# Side chains at a nanobody interface with a CENP-V/GFA protein

The target was a CENP-V/GFA domain-containing protein from Simiduia.

Target sequence: MHKSEERTLNRKAECCCGQLSVEVYGEPYLHSICHCSDCKKRTGSAFGISSYFKKDAVIAQSGKTDQYSFYHKEKNHEQIRHFCSSCGTTLYWYVSSFPDLVGIAGGCFIEDSLGEPTYSISHGGKLPWVRISEDIETNA

Starting nanobody, numbered sequentially along the chain: EVQLVESGGGLVQAGGSLRLFCAASGFTLDDEPVAWLRQAPGKRREWVALIITPNYIEYADSVKDRFTISRDNAKNTVSLQMNSLKPEDTAIYFCARYRNAVDRLWGQGTQVTVSS

Predicted starting complex, target first:
Amino acid sequence: MHKSEERTLNRKAECCCGQLSVEVYGEPYLHSICHCSDCKKRTGSAFGISSYFKKDAVIAQSGKTDQYSFYHKEKNHEQIRHFCSSCGTTLYWYVSSFPDLVGIAGGCFIEDSLGEPTYSISHGGKLPWVRISEDIETNA
Amino acid sequence: EVQLVESGGGLVQAGGSLRLFCAASGFTLDDEPVAWLRQAPGKRREWVALIITPNYIEYADSVKDRFTISRDNAKNTVSLQMNSLKPEDTAIYFCARYRNAVDRLWGQGTQVTVSS
Repeated sequence: MHKSEERTLNRKAECCCGQLSVEVYGEPYLHSICHCSDCKKRTGSAFGISSYFKKDAVIAQSGKTDQYSFYHKEKNHEQIRHFCSSCGTTLYWYVSSFPDLVGIAGGCFIEDSLGEPTYSISHGGKLPWVRISEDIETNA
Repeated sequence: EVQLVESGGGLVQAGGSLRLFCAASGFTLDDEPVAWLRQAPGKRREWVALIITPNYIEYADSVKDRFTISRDNAKNTVSLQMNSLKPEDTAIYFCARYRNAVDRLWGQGTQVTVSS
């Protein structure tokens, strides 16, 4: 339908307690599953879901954050994580290799409004019982 | 209209080299995330090289140190230099503007055949 081509897609991600949030327009620029150890530790889970939006797609940000800065050895870049000062959820981050993008935790989008990732990376860290959908490209 | 076209494929002996090109028309490839992927007969399609920003490039472990992805903004192309080719590199190679799942743009692919 022609009207659906022009639909405004606003998406909201929030921390566990709701005080930290970010709202974006449109689709993520990059959307991946990452099995690296840093993403597993960030989430306390089998992998992380990274959705990167252009900074100018950010409509609103609210709430208090604390920051954690580090050098990400596997991705060879500097990263600054913003986590909720109240509940600890890491909601968004900035990486030196993507200066015009903001990374947002894919699992924090409400109403499951984010579509599926394009690719899966860092399979040296992938747990053997995790199966990736055939619609998602993995590394050769 | 918007499209990607691959070229440079062919038949080469093991140990040889090929250079693939991905040319964009109808849009600029500057700062766009671009991937080279490959699909061998009976296998799933897998990415081999990603150039996400000018300063961020990733390679699959199987091609690391043998393949080099590069961007030429003046020609609006991305290329893949493939050195030390092995028979297991035989596949159809695709380039893609490698955004999210709903906004990907694919080329039609170019065959690379590496004979022993």

All structures and changes in binding were predicted by computation, and none was confirmed by experiment.

## The CDR loops around target Y29 and Y119

Here P33→L + Y98→E raised predicted binding over the starting nanobody. In CDR1, leucine kept the proline's contact with target L30 but not with Y29. In CDR3, glutamate still lay against target Y119 and now hydrogen-bonded to it, whereas the tyrosine had bonded to target E137. Neither substitution could be credited alone. Both entered the template, the best design so far, on which the next variant was built.

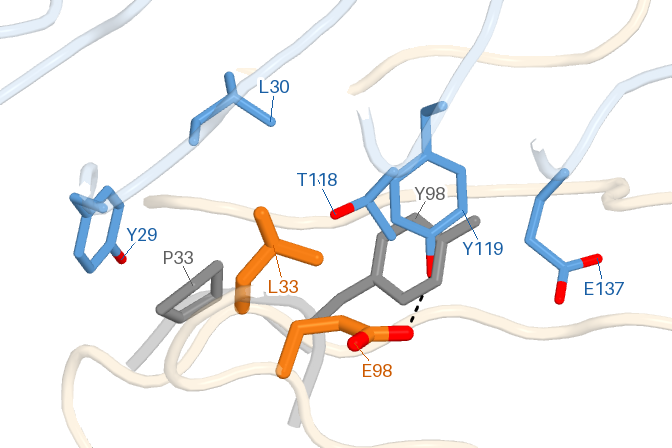
P33→L + Y98→E near target Y29, L30, T118, Y119 and E137, with old side chains gray, new ones orange and target residues blue. In every panel, a dashed line is a polar contact in that particular model; the description keeps to bonds found in a majority of the models.

Consider T53→L + E98→F, which worsened modelled binding. Binder position 53, in CDR2, exchanged contact with target F98 for target Y29. The new phenylalanine rested on target T118 and E137, giving up the glutamate's contacts with Y119. Its side chain could not replace that hydrogen bond, which may have been part of the cost.

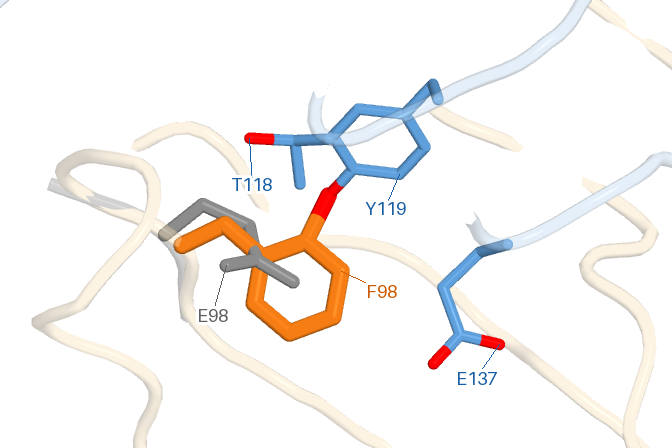
E98→F with target T118, Y119 and E137.

## CDR2 and its neighbours near target K75 and F98

Relative to the template, Y56→L + E58→H made the nanobody a far poorer binder in the prediction. Binder Y56 had leaned on target F98, and binder E58 had formed a salt bridge with target K75. The variant could not be placed reliably on the target, so its contacts were unknown. Losing both the tyrosine ring and the negative charge plausibly left CDR2 without an anchor.

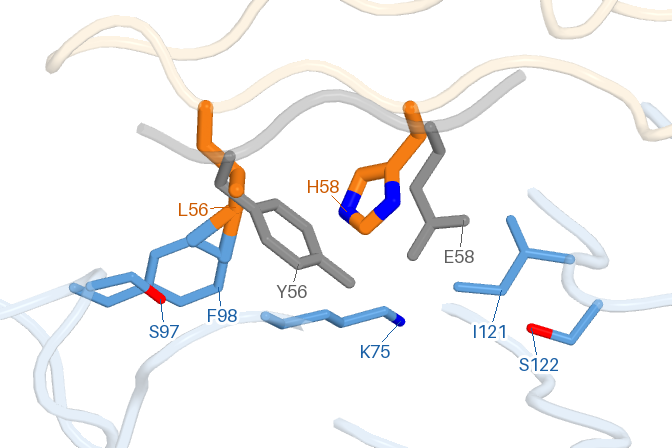
Y56→L + E58→H with target K75, S97, F98, I121 and S122.

The T53→G variant showed better predicted binding and became the template. Threonine had touched target F98, while glycine made no lasting contact. Elsewhere, binder A101 gained a backbone hydrogen bond with target P28, and binder D31 lost one to target Y29. Glycine allows backbone shapes that threonine resists, so the benefit may have come from how the loop settled.

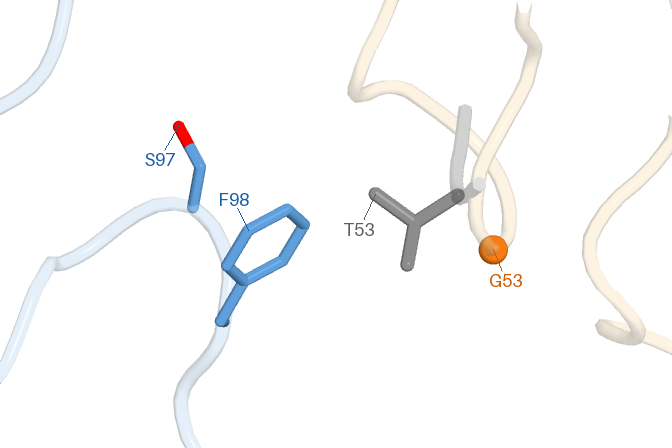
T53→G with target S97 and F98.

Against the target, the I52→V + I57→A form was predicted to perform better than the template, and both substitutions were kept. The shorter valine still reached target F98, while binder position 57 had no stable contact before or after. Binder D31 and L33 regained contacts with target Y29, although the bond from binder A101 to target P28 disappeared. Trimming CDR2 may have helped CDR1 to seat.

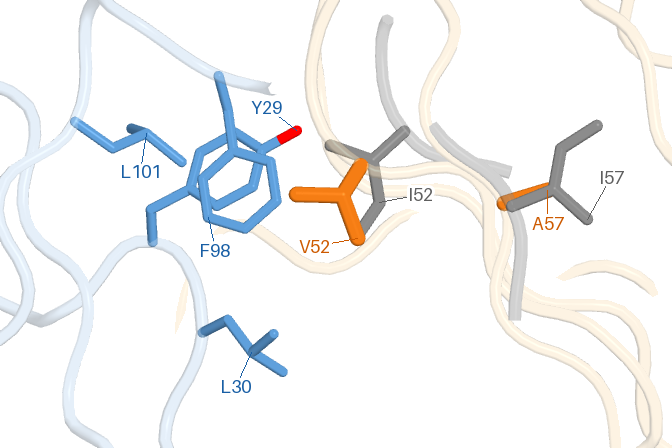
I52→V + I57→A with target Y29, L30, F98 and L101.

Here L33→I + Y56→I sharply lowered predicted binding. Binder L33 had contacted target Y29 and L30, and binder Y56 had spanned target K75, H77, S97 and F98. No dependable complex emerged for the variant. A second large loss with an aliphatic residue at 56 suggested that this patch suited a broad aromatic ring, though another substitution was present each time.

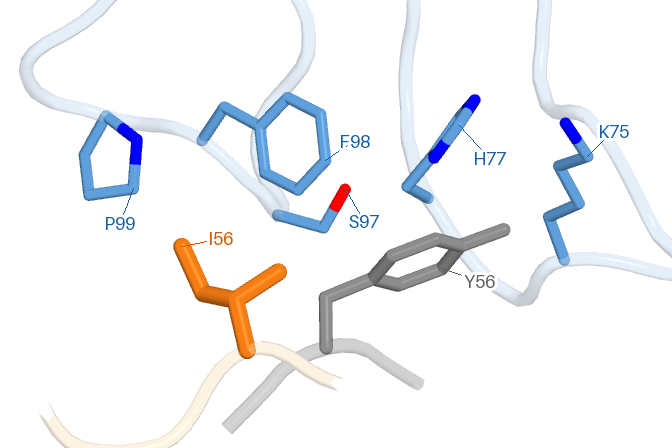
Y56→I with target K75, H77, S97, F98 and P99.

## The surface around target Y119

Consider L50→Y + R104→V, which weakened computed binding. Binder L50 had rested on target Y119, and R104 in CDR3 had formed a salt bridge with target E137. The nanobody now docked differently, with Y50 against target F98, P99 and L101, and V104 only grazing target H77. Either the added bulk or the lost charge pair could have displaced it.

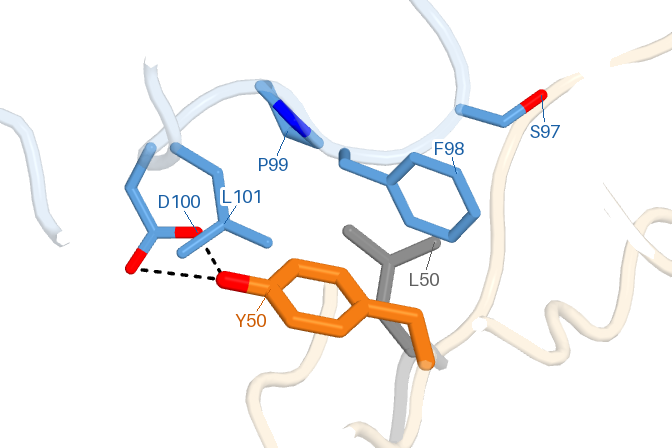
L50→Y with target S97, F98, P99, D100 and L101, the old binder overlaid on the new pose.

Relative to the template, A35→M + R99→Y gave a much poorer predicted binder. Methionine in CDR1 touched target Y119 as alanine had, and CDR3 position 99 remained at the fringe, near target Y29. Binder L37 lost contact with target E137, and binder D31 and R44 lost hydrogen bonds to target Y29 and S133, respectively. The longer side chain at 35 may have crowded a tight spot.

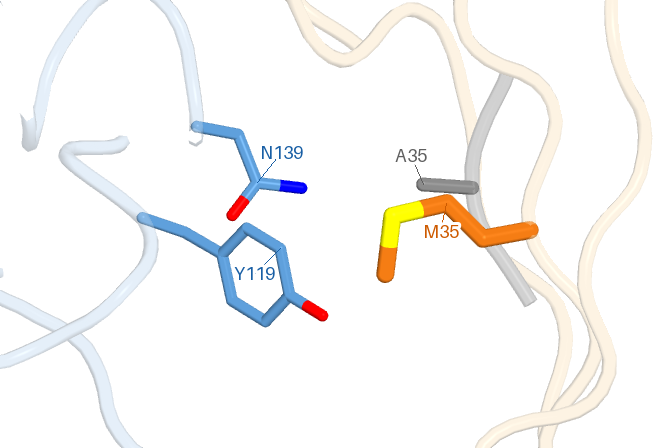
A35→M with target Y119 and N139.

The E98→W + R99→Y variant showed far poorer modelled binding. Tryptophan lay against target Y119 without the glutamate's hydrogen bond, and binder A35 no longer reached that ring. Binder Y99 again only brushed target Y29. Bulk at 98 was one possible cause, but this variant and the previous one shared R99→Y and several contact changes, so that substitution was also suspect.

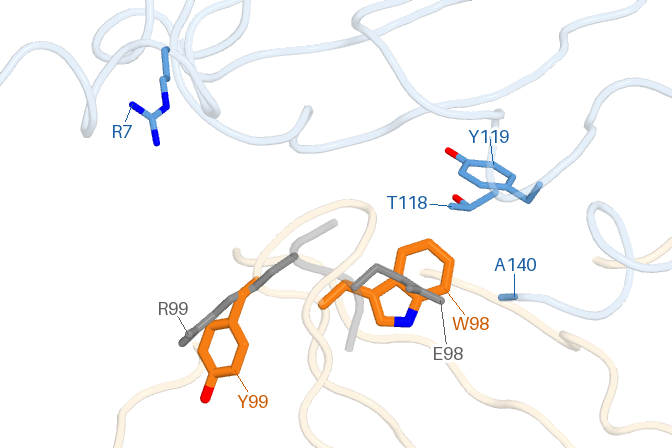
E98→W + R99→Y with target R7, T118, Y119 and A140.

## CDR1 and CDR2 beside target Y29 and L30

Against the target, the V52→A form was expected to perform worse than the template. Alanine retained contact with target F98 and added Y29, but binder Y56 lost target H77. A small methyl group probably filled this hydrophobic space less well than valine, despite touching more residues.

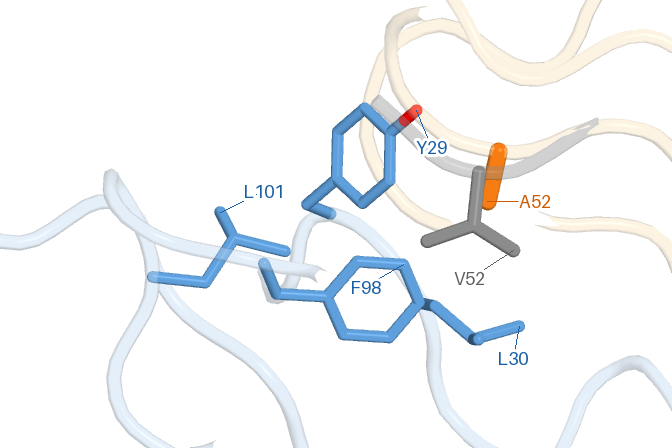
V52→A with target Y29, L30, F98 and L101.

Here G53→P + Y56→R greatly lowered predicted binding. In the template, the backbone of binder G53 hydrogen-bonded to target Y29. In the variant, the nanobody shifted and proline met target Y119 and I121 instead. Arginine merely skimmed target Y29 and Y119, away from the patch that tyrosine had covered. A stiffer loop and the missing ring could both have contributed.

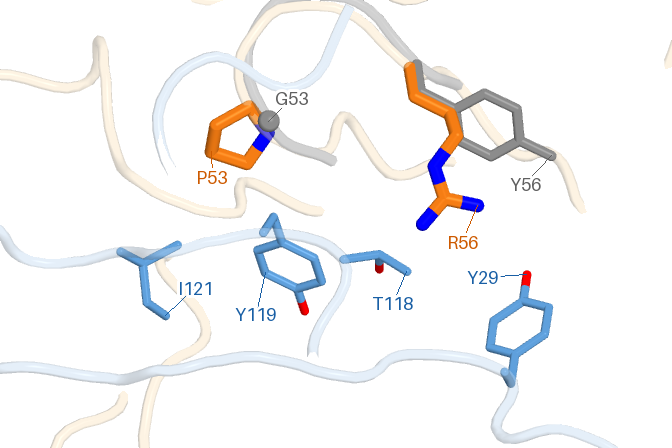
G53→P + Y56→R with target Y29, T118, Y119 and I121, the old binder overlaid on the new pose.

Consider L33→V, which worsened predicted binding. Valine still touched target Y29 and L30, but the backbones of binder residues 31, 33 and 53 all lost their hydrogen bonds to Y29. A new bond to it from binder R99 evidently did not compensate. Being shorter and branched nearer the backbone, valine may have positioned the loops less well.

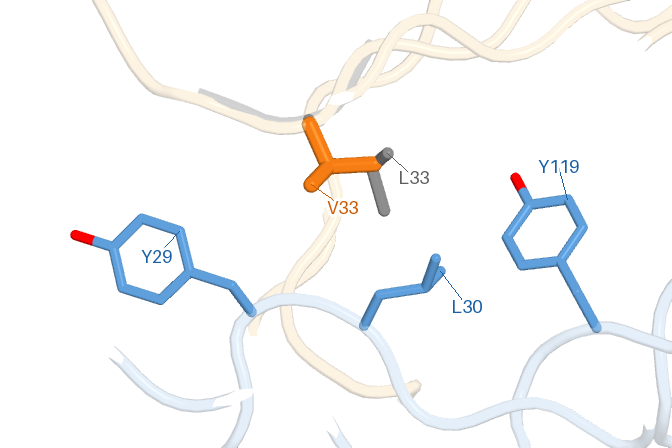
L33→V with target Y29, L30 and Y119.

Relative to the template, L50→Y alone made the nanobody a poorer binder in the model. Tyrosine kept contact with target Y119 and reached L30, but binder A35 lost target Y119 and binder L37 lost target E137. The ring seemed to gain room at its neighbours' expense, and it was unfavorable even with binder R104 intact.

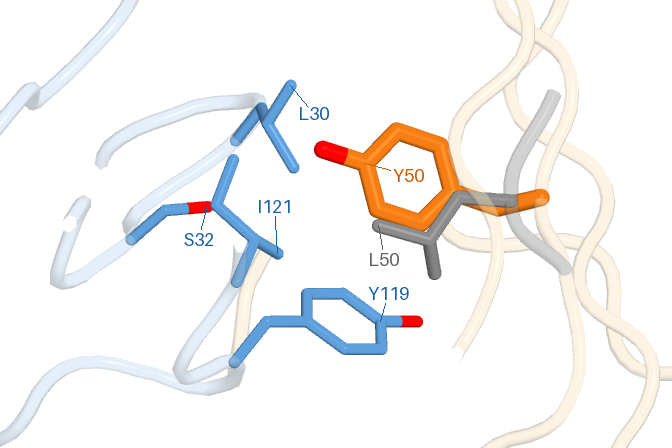
L50→Y with target L30, S32, Y119 and I121.

## CDR1 and CDR3 from rim to center

The E32→L + V102→E variant showed poorer predicted binding. Binder position 32 lost its faint contact with target Y29, while position 102, previously without a stable partner, formed a salt bridge with target R7. Binder D31 and L33 both lost their backbone bonds to target Y29, which may have mattered more than a charge pair at the rim.

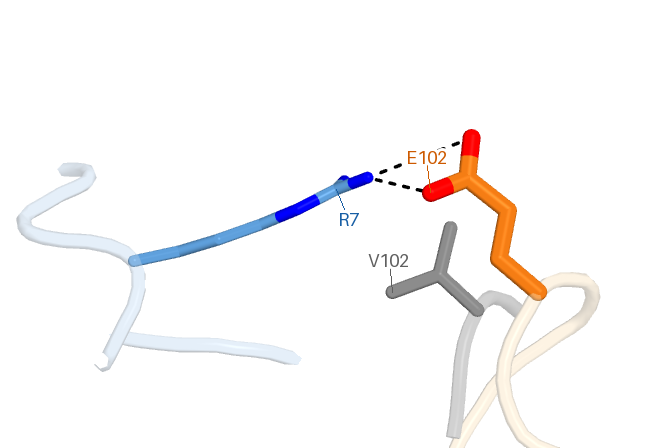
V102→E with target R7.

Against the target, the E32→Q + E98→H form was computed to perform better than the template, and replaced it. Glutamine only brushed target Y29, as glutamate had, and histidine preserved both the packing and the hydrogen bond with target Y119. Binder A101 gained backbone bonds with target P28 and T118. The pair removed two negative charges, but the contacts at the substituted sites did not explain the gain.

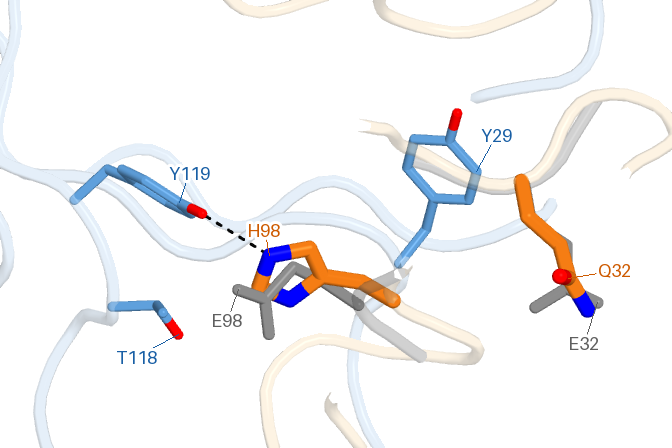
E32→Q + E98→H with target Y29, T118 and Y119.

Here Q32→E + A35→V steeply lowered predicted binding, and the template was retained. The restored glutamate had no persistent contact, and valine touched target Y119 as alanine had. Binder D31 and L33 lost their backbone bonds to target Y29. Together with the methionine variant, this suggested little spare room at 35, although the returning charge could also have contributed.

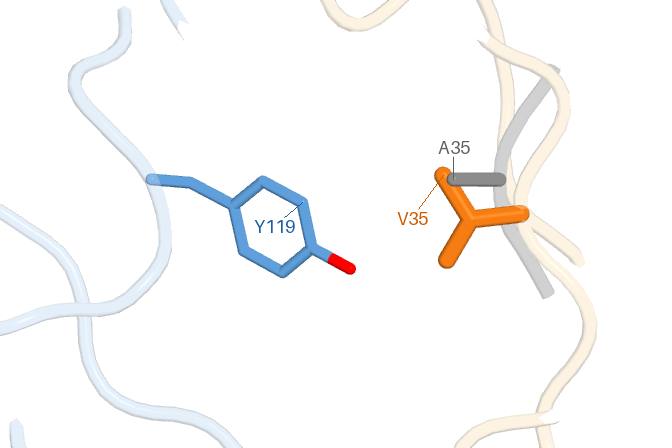
A35→V with target Y119.

## The whole interface

The best design combined E32→Q + P33→L + I52→V + T53→G + I57→A + Y98→H. It was predicted to bind far better than the starting nanobody, and its interface was modelled with confidence.

Final sequence: EVQLVESGGGLVQAGGSLRLFCAASGFTLDDQLVAWLRQAPGKRREWVALIVGPNYAEYADSVKDRFTISRDNAKNTVSLQMNSLKPEDTAIYFCARHRNAVDRLWGQGTQVTVSS

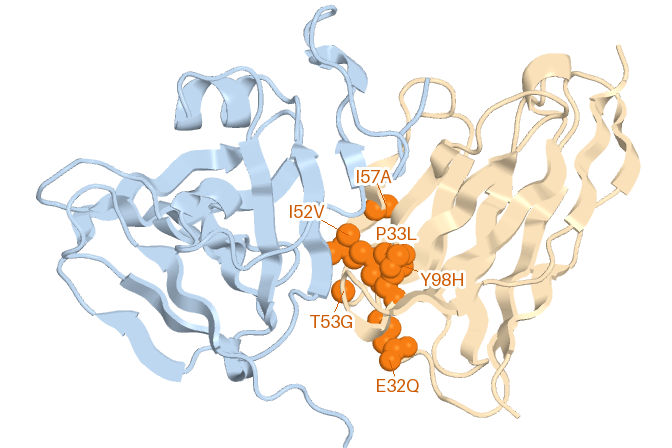
The final complex, with the target pale blue, the binder pale orange and side chains that differ from the start as orange spheres.

The predictions favored compact binder residues around target Y119: alanine at 35, leucine at 50, and a side chain at 98 that both packed against the ring and hydrogen-bonded to it, as histidine and glutamate did. Near target Y29, they favored leucine at 33, valine at 52 and glycine at 53, with hydrogen bonds from the backbones of binder residues 31, 33 and 53.

Every template kept binder Y56 against target F98 and an acidic E58 opposite target K75. In the best design, binder R45 and R104 supplied positive charge to target E137, while framework R44 and W47 held the target's C-terminal stretch, although framework substitutions were never tested.

Single substitutions showed that the predictions disfavored valine at 33, tyrosine at 50 and alanine at 52. Paired substitutions argued, less directly, against enlarging A35, replacing Y56, or placing phenylalanine or tryptophan at 98 or tyrosine at 99. Overall, the predictions favored a close fit that preserved the hydrogen bonds to target Y29 and Y119 over bulkier side chains that reached new partners.